Tuning a minibinder against the exodeoxyribonuclease 7 small subunit

The surface this binder covers runs along the helices of the exodeoxyribonuclease 7 small subunit from Actinomycetes. It is a strip of leucines around a tryptophan, bordered by glutamates and arginines. The structures and binding effects described here all came from computation, with nothing measured at the bench.

Target sequence: MTATNDTGGSTPAEPELGYEEAREQLNAVVRQLESGGLTLKDSLALWERGERLARVCEEWLEGARAKLAVALAEKEPEGSGTADTEAPF

Starting binder, 79 residues: SRVRRIIASSRELLERARERGLESEVAESLARSNRRVAEALAEAEAAGAEEEGAPGPPEEDVIELIKENLKQHLFLLNQ

At the start, the binder's third helix lay along the target's L26, L33, L40 and W47. Its second helix also reached W47, and its first ran past the target's charged E48, R55, E58 and E62. Each round began from the best design so far.

1. The first swap was E43→R, in the binder's second helix, where the glutamate had no lasting contact with the target. With it in place, the target was predicted to be engaged about as well as by the starting design. The arginine found no partner either, which probably explains why reversing the charge mattered so little. The swap was not kept.

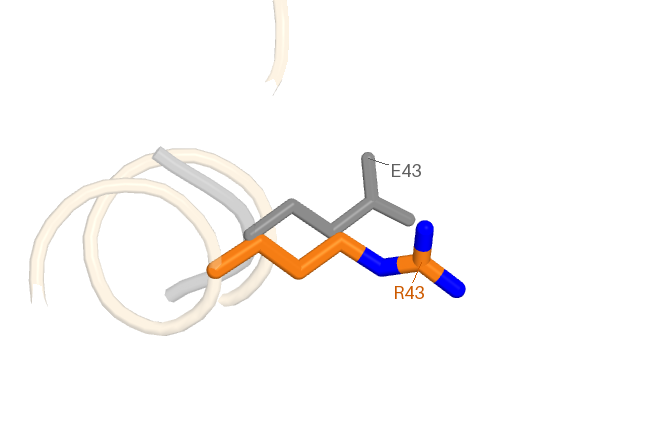
E43→R, with the old side chain gray and the new one orange; target residues, blue in the close-ups, are too distant to appear here. The close-ups each come from a single predicted structure, whose polar contacts are dashed; the description keeps to bonds found in a majority of the models.

2. E59→P and I66→M both changed the third helix. The binder's E59 had rested against the target's L40 and hydrogen-bonded to its backbone, while I66 sat among the target's L33, S43 and W47. This variant, set against the starting design, was a far weaker predicted binder and was dropped. It had no reliable bound arrangement to inspect. Proline may have disturbed the local backbone, or the longer, more flexible methionine may have fitted poorly.

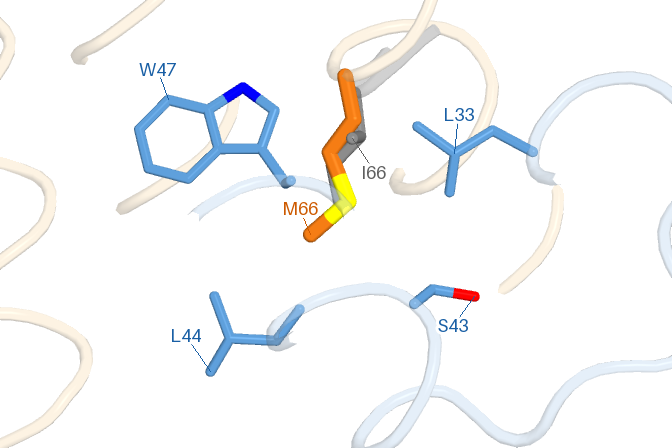
I66→M beside the target's L33, S43, L44 and W47.

3. L13→I came with L70→H. In the first helix, L13 had touched the target's R55 and E58, and in the third, L70 had lain against the target's L26, W47 and G50. Basically, the pair pushed predicted binding sharply downward and was discarded. The binder could not be placed with confidence. A polar histidine in a greasy hollow seems the likelier culprit, although the swaps were not separated.

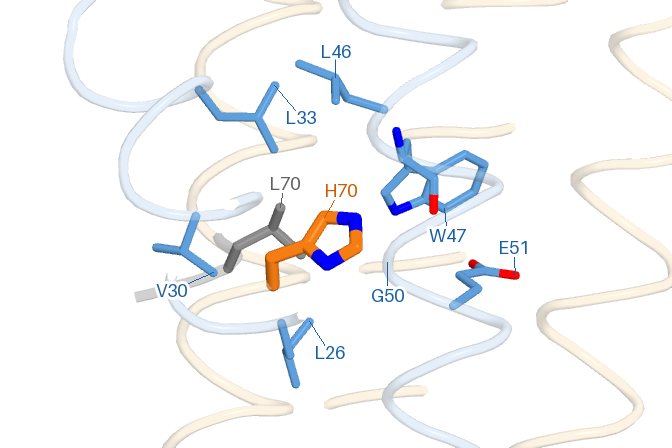
L70→H among target residues including L26, W47 and G50.

4. E59→D shortened the binder side chain beside the target's L40, and L70→F replaced the leucine facing the target's L26, W47 and G50. With these in place, modelled engagement was far worse than for the starting design, and neither was kept. No dependable complex emerged. Phenylalanine is hydrophobic, but its rigid ring may have been too bulky for the space that leucine filled.

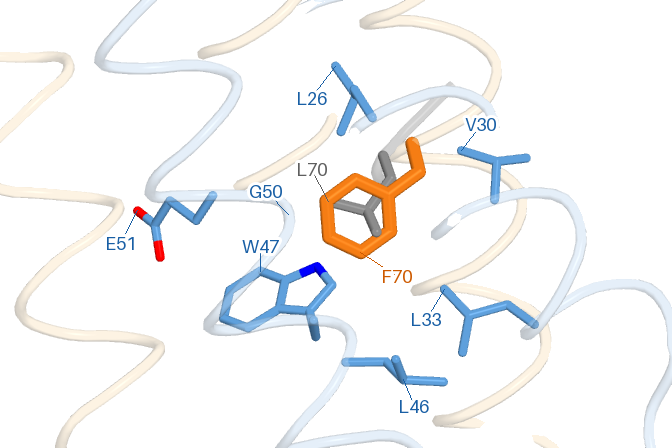
L70→F with the target's L26, V30, W47 and G50 nearby.

5. E59→D was next paired with E19→R. The binder's E59 had contacted the target's L40, while E19, in the first helix, had no steady partner. This variant was a stronger predicted binder than the start and became the best design so far. R19 made a backbone hydrogen bond with the target's R65, and D59 stayed against L40 without the hydrogen bond. The binder's R16 and A17 gained contacts with the target's E58, and R16 formed a salt bridge to the target's E59. Extra positive charge plausibly suited this acidic stretch, though neither swap was isolated. Since aspartate was tolerated here, L70→F became the main suspect in round 4.

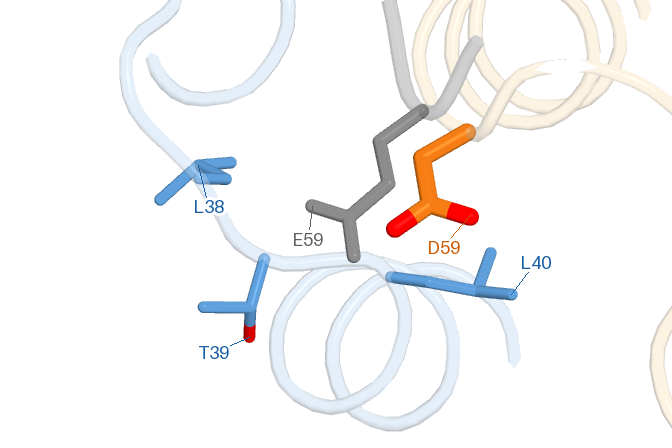
The binder's E59→D next to the target's L38, T39 and L40.

6. R20→A and I66→V trimmed two side chains. In the first helix, R20 had touched the target's L61 and R65 and formed a salt bridge with E58, while I66 met the target's L33, S43 and W47. Basically, the swaps drove computed binding far downward and were dropped. A20 only grazed the target, V66 held on to W47 alone, and neighbouring first-helix contacts disappeared. The shorter side chains probably left gaps at both sites.

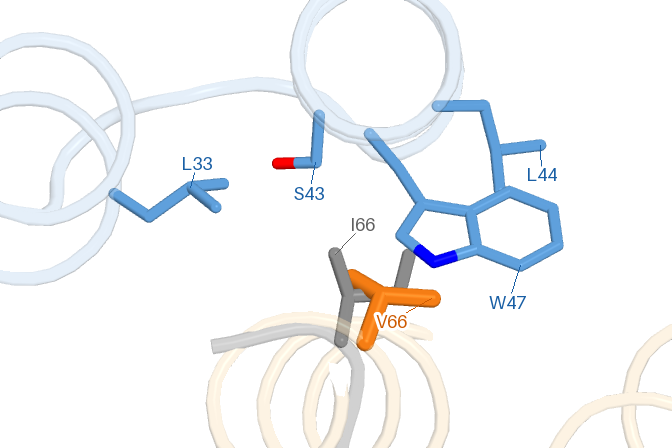
I66→V facing the target's L33, S43, L44 and W47.

7. I63→Q replaced a third-helix residue that leaned on the target's L40 and S43. With it in place, the target was expected to be engaged about as well as by the best design so far. The glutamine touched the target's L38 and hydrogen-bonded to the backbone of L33, perhaps making up for the lost hydrophobic contact. Isoleucine was retained.

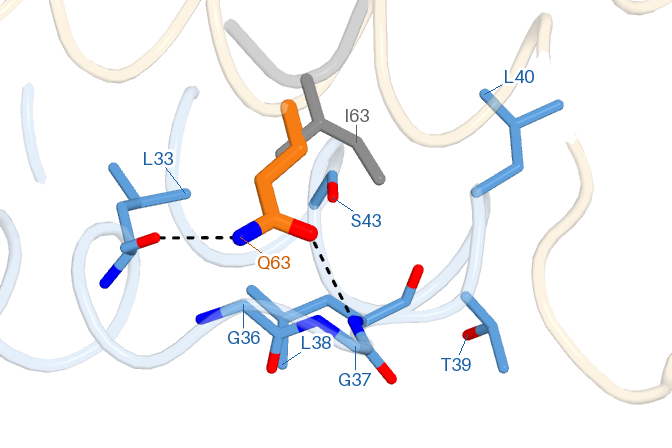
I63→Q near the target's L33, L38, L40 and S43.

8. This round combined R2→A, E12→A, I66→P and N69→T. The binder's R2 and E12 had formed salt bridges with the target's E48 and R55, respectively. I66 occupied the patch around the target's W47, to which N69 hydrogen-bonded. The variant, set against the best design so far, was a much weaker predicted binder and was set aside. Its placement was uncertain. Proline inside a helix breaks backbone hydrogen bonding, so I66→P is a natural suspect, but any of the swaps could have contributed.

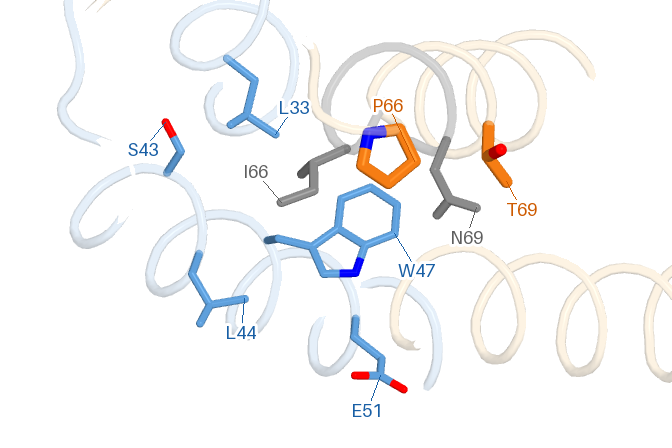
I66→P and N69→T by the target's L33, S43, W47 and E51.

9. E12→L and R16→E altered the first helix. E12 had paired with the target's R55, and R16, though close to that same arginine, had made salt bridges to the target's E59 and E62. Basically, the pair sent predicted binding steeply downward and was not kept. No trustworthy pose remained. A glutamate facing those acidic residues probably turned attraction into repulsion, and leucine could not replace the salt bridge at position 12.

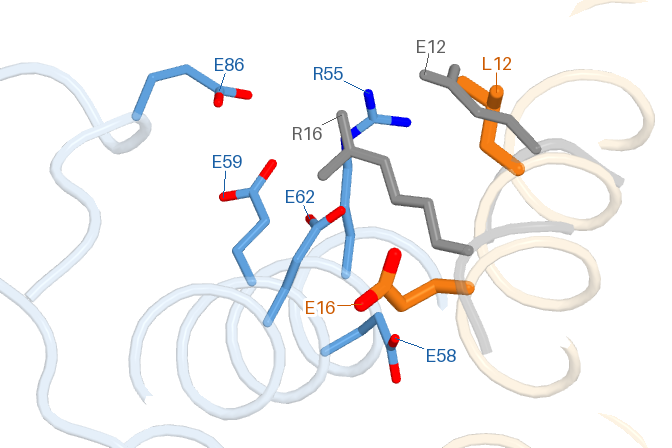
R16→E and E12→L laid onto the earlier design's pose, near the target's R55, E58, E59 and E62.

10. L13→A, L14→F, D59→E and E60→R came together. The binder's L13 had touched the target's A54, R55 and E58, and D59 the target's L40, while L14 and E60 had no stable contacts. With these in place, predicted engagement improved, giving a new best design so far. The restored E59 still met L40, and the other new side chains made no lasting contact. Elsewhere, the binder's loop residue E51 formed backbone-to-backbone hydrogen bonds with the target's L40 and K41, and R16 gained a salt bridge to the target's E58. The binder's R2, I6 and S10 lost contacts. The binder may have settled differently, but no single swap can take the credit.

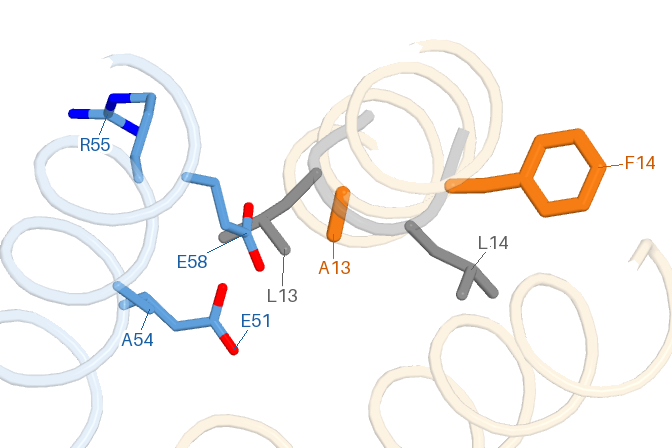
L13→A and L14→F with the target's E51, A54, R55 and E58.

11. A13→L and E43→R changed two binder positions that lacked steady contacts. The variant, set against the best design so far, was a roughly equivalent predicted binder and was not adopted. Neither new side chain held on to the target, and the result suggests that alanine at 13 was not essential to the previous gain.

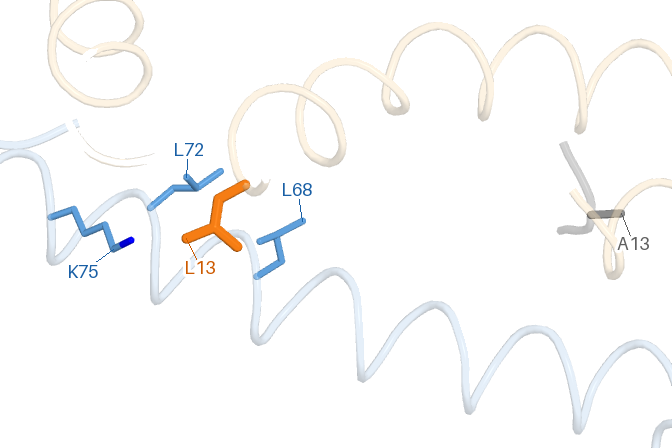
A13→L, with the old binder laid onto the new pose and the target's L68, L72 and K75 drawn.

12. I63→R and I66→V replaced neighbouring isoleucines on the third helix. I63 had covered the target's L40 and S43, and I66 the target's L33, S43, L44 and W47. Basically, this pushed modelled binding a long way downward, and both isoleucines stayed. The binder had no convincing position on the target. As in round 6, valine may have underfilled the hydrophobic patch, this time with a new charge alongside.

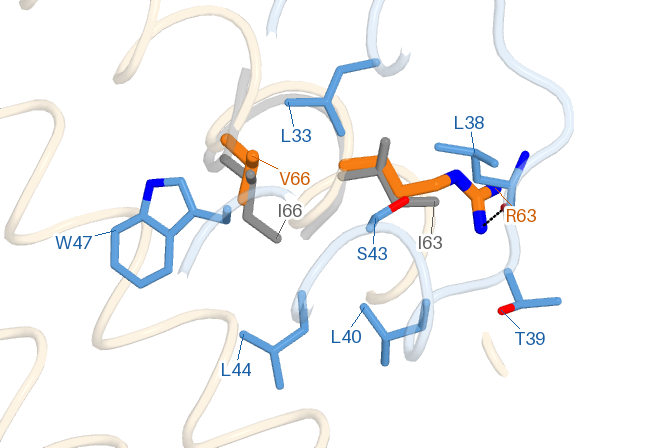
I66→V and I63→R against the target's L33, L40, S43, L44 and W47.

13. I63→R was then combined with R2→I. The binder's R2 no longer had a regular partner, while I63 lay on the target's L40 and S43. With these in place, the target was predicted to be engaged less well than by the best design so far, and they were dropped. I2 made no steady contact. R63 reached the target's L38 and L33 backbone, as glutamine had, but the binder's E51 lost its hold on the target's L40 and K41. Arginine's length or charge may have unsettled that loop.

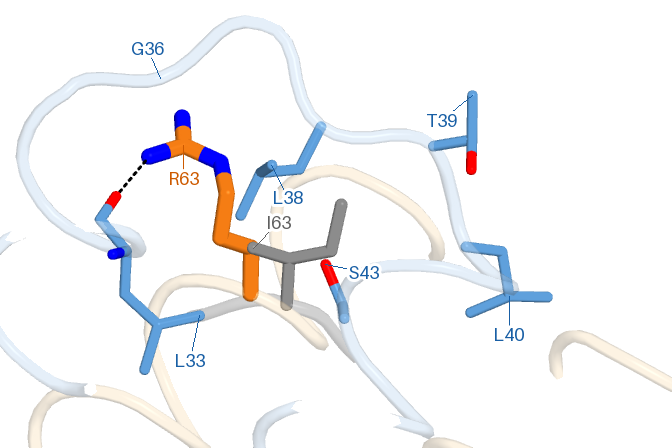
I63→R beside the target's L33, L38, L40 and S43.

14. The swaps were R16→W, E50→W, H73→S and N78→D. The binder's R16 had paired with the target's E58, and E50, in a loop, had brushed the target's L40. H73 had touched the target's A54 and hydrogen-bonded to its E51 and E58, while N78 bonded to its R23. The variant, set against the best design so far, was a far weaker computed binder and was discarded. W16 touched E58 without a salt bridge, and W50, S73 and D78 only skimmed the surface. Losing polar interactions at several sites probably added up.

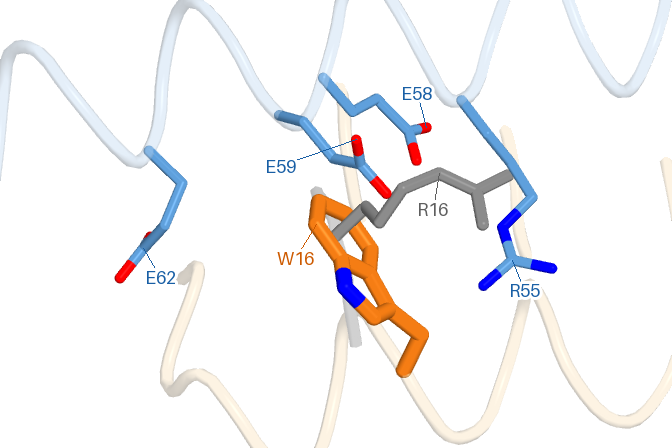
R16→W, with the old binder laid onto the new pose, near the target's R55, E58, E59 and E62.

15. R19→N, N34→L, I63→R and I66→A spanned all three helices. R19 had formed a salt bridge with the target's E62, N34 had lightly touched the target's W47 and E51, and the isoleucines had covered its L33, L40, S43, L44 and W47. Basically, the set pushed expected binding far downward and was not carried forward. No bound arrangement could be trusted. A cavity left by alanine at 66 is one plausible cause, alongside the lost salt bridge and the arginine at 63.

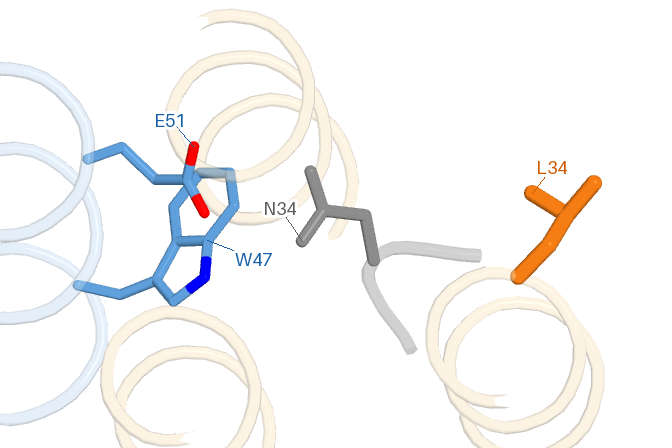
N34→L laid onto the earlier design's pose, beside the target's W47 and E51.

16. N78→P changed the binder's tail, where asparagine had hydrogen-bonded to the target's R23. With it in place, the target was predicted to be engaged better, and this became the best design so far. P78 nestled against the target's L61 and made a backbone hydrogen bond with the target's Y19. The binder's L74 and R19 gained backbone hydrogen bonds with the target's R23 and R65, respectively, and R20 reached L61. This gain belongs to one swap. Beyond the helix, proline probably stiffened the tail while supplying a small hydrophobic surface.

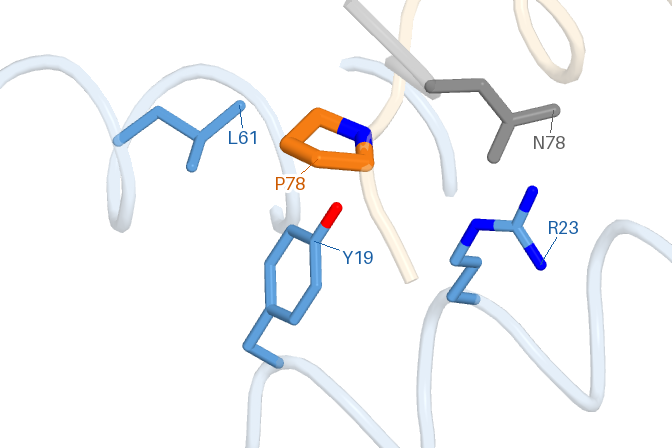
N78→P among the target's Y19, R23 and L61.

17. This round combined L41→K, G53→S, E59→Y and K67→H. On the target, the binder's L41 had touched L44, G53 had grazed T39, E59 had met L40, and K67 had lain along L33 and E34. The variant, set against the best design so far, was a much weaker predicted binder and was dropped. K41, Y59 and H67 kept those partners, K41 added a salt bridge to the target's E48, and S53 had no steady contact. Farther away, the binder's R16 lost its packing against the target's R55 and E58. The local contacts do not explain so large a fall.

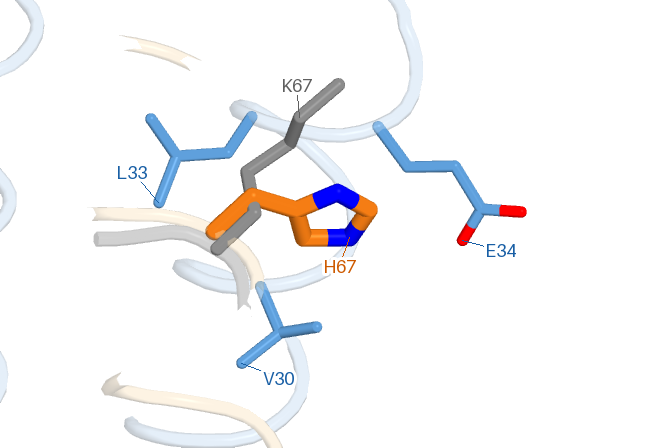
K67→H alongside the target's V30, L33 and E34.

The best design overall came from round 16 and was predicted to bind far better than the start, with a confidently modelled interface. It carried L13→A, L14→F, E19→R, E60→R and N78→P, with position 59 back at glutamate.

Final binder: SRVRRIIASSREAFERARRRGLESEVAESLARSNRRVAEALAEAEAAGAEEEGAPGPPERDVIELIKENLKQHLFLLPQ

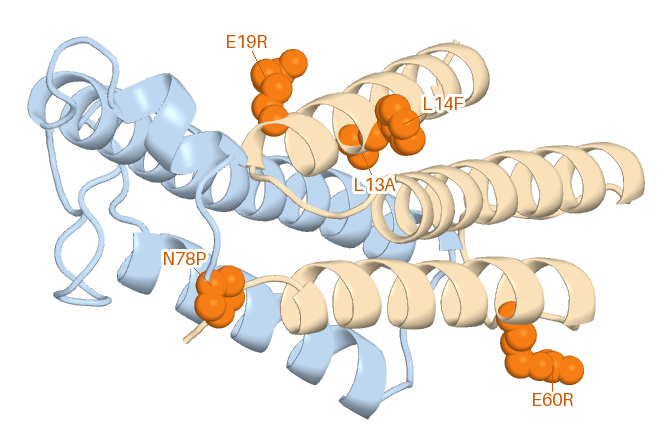
The whole final complex, with the target pale blue, the binder pale orange and the side chains that differ from the start as orange spheres.

For this target, the predictions favored an aliphatic centre on the binder's third helix, with I66 and L70 against the target's W47 and nearby leucines. Every variant that changed either fared far worse, whether the replacement was smaller, longer, aromatic or polar, although other swaps always came along. Around that centre, the best design kept N69 hydrogen-bonded to the target's W47 and H73 to the target's E51. Binder position 63 accepted isoleucine or glutamine, and position 59 glutamate or aspartate.

They also favored arginines at binder positions 16, 19 and 20, facing the target's acidic stretch around E58 and E62, a loop backbone able to bond with the target's L40 and K41, and proline at 78 beside the target's Y19 and L61. On the same computed evidence, the things to avoid are reshaping the binder's 66 or 70, putting proline inside the contact helix, placing arginine at 63, and removing or reversing the positive charge at 16 or 20.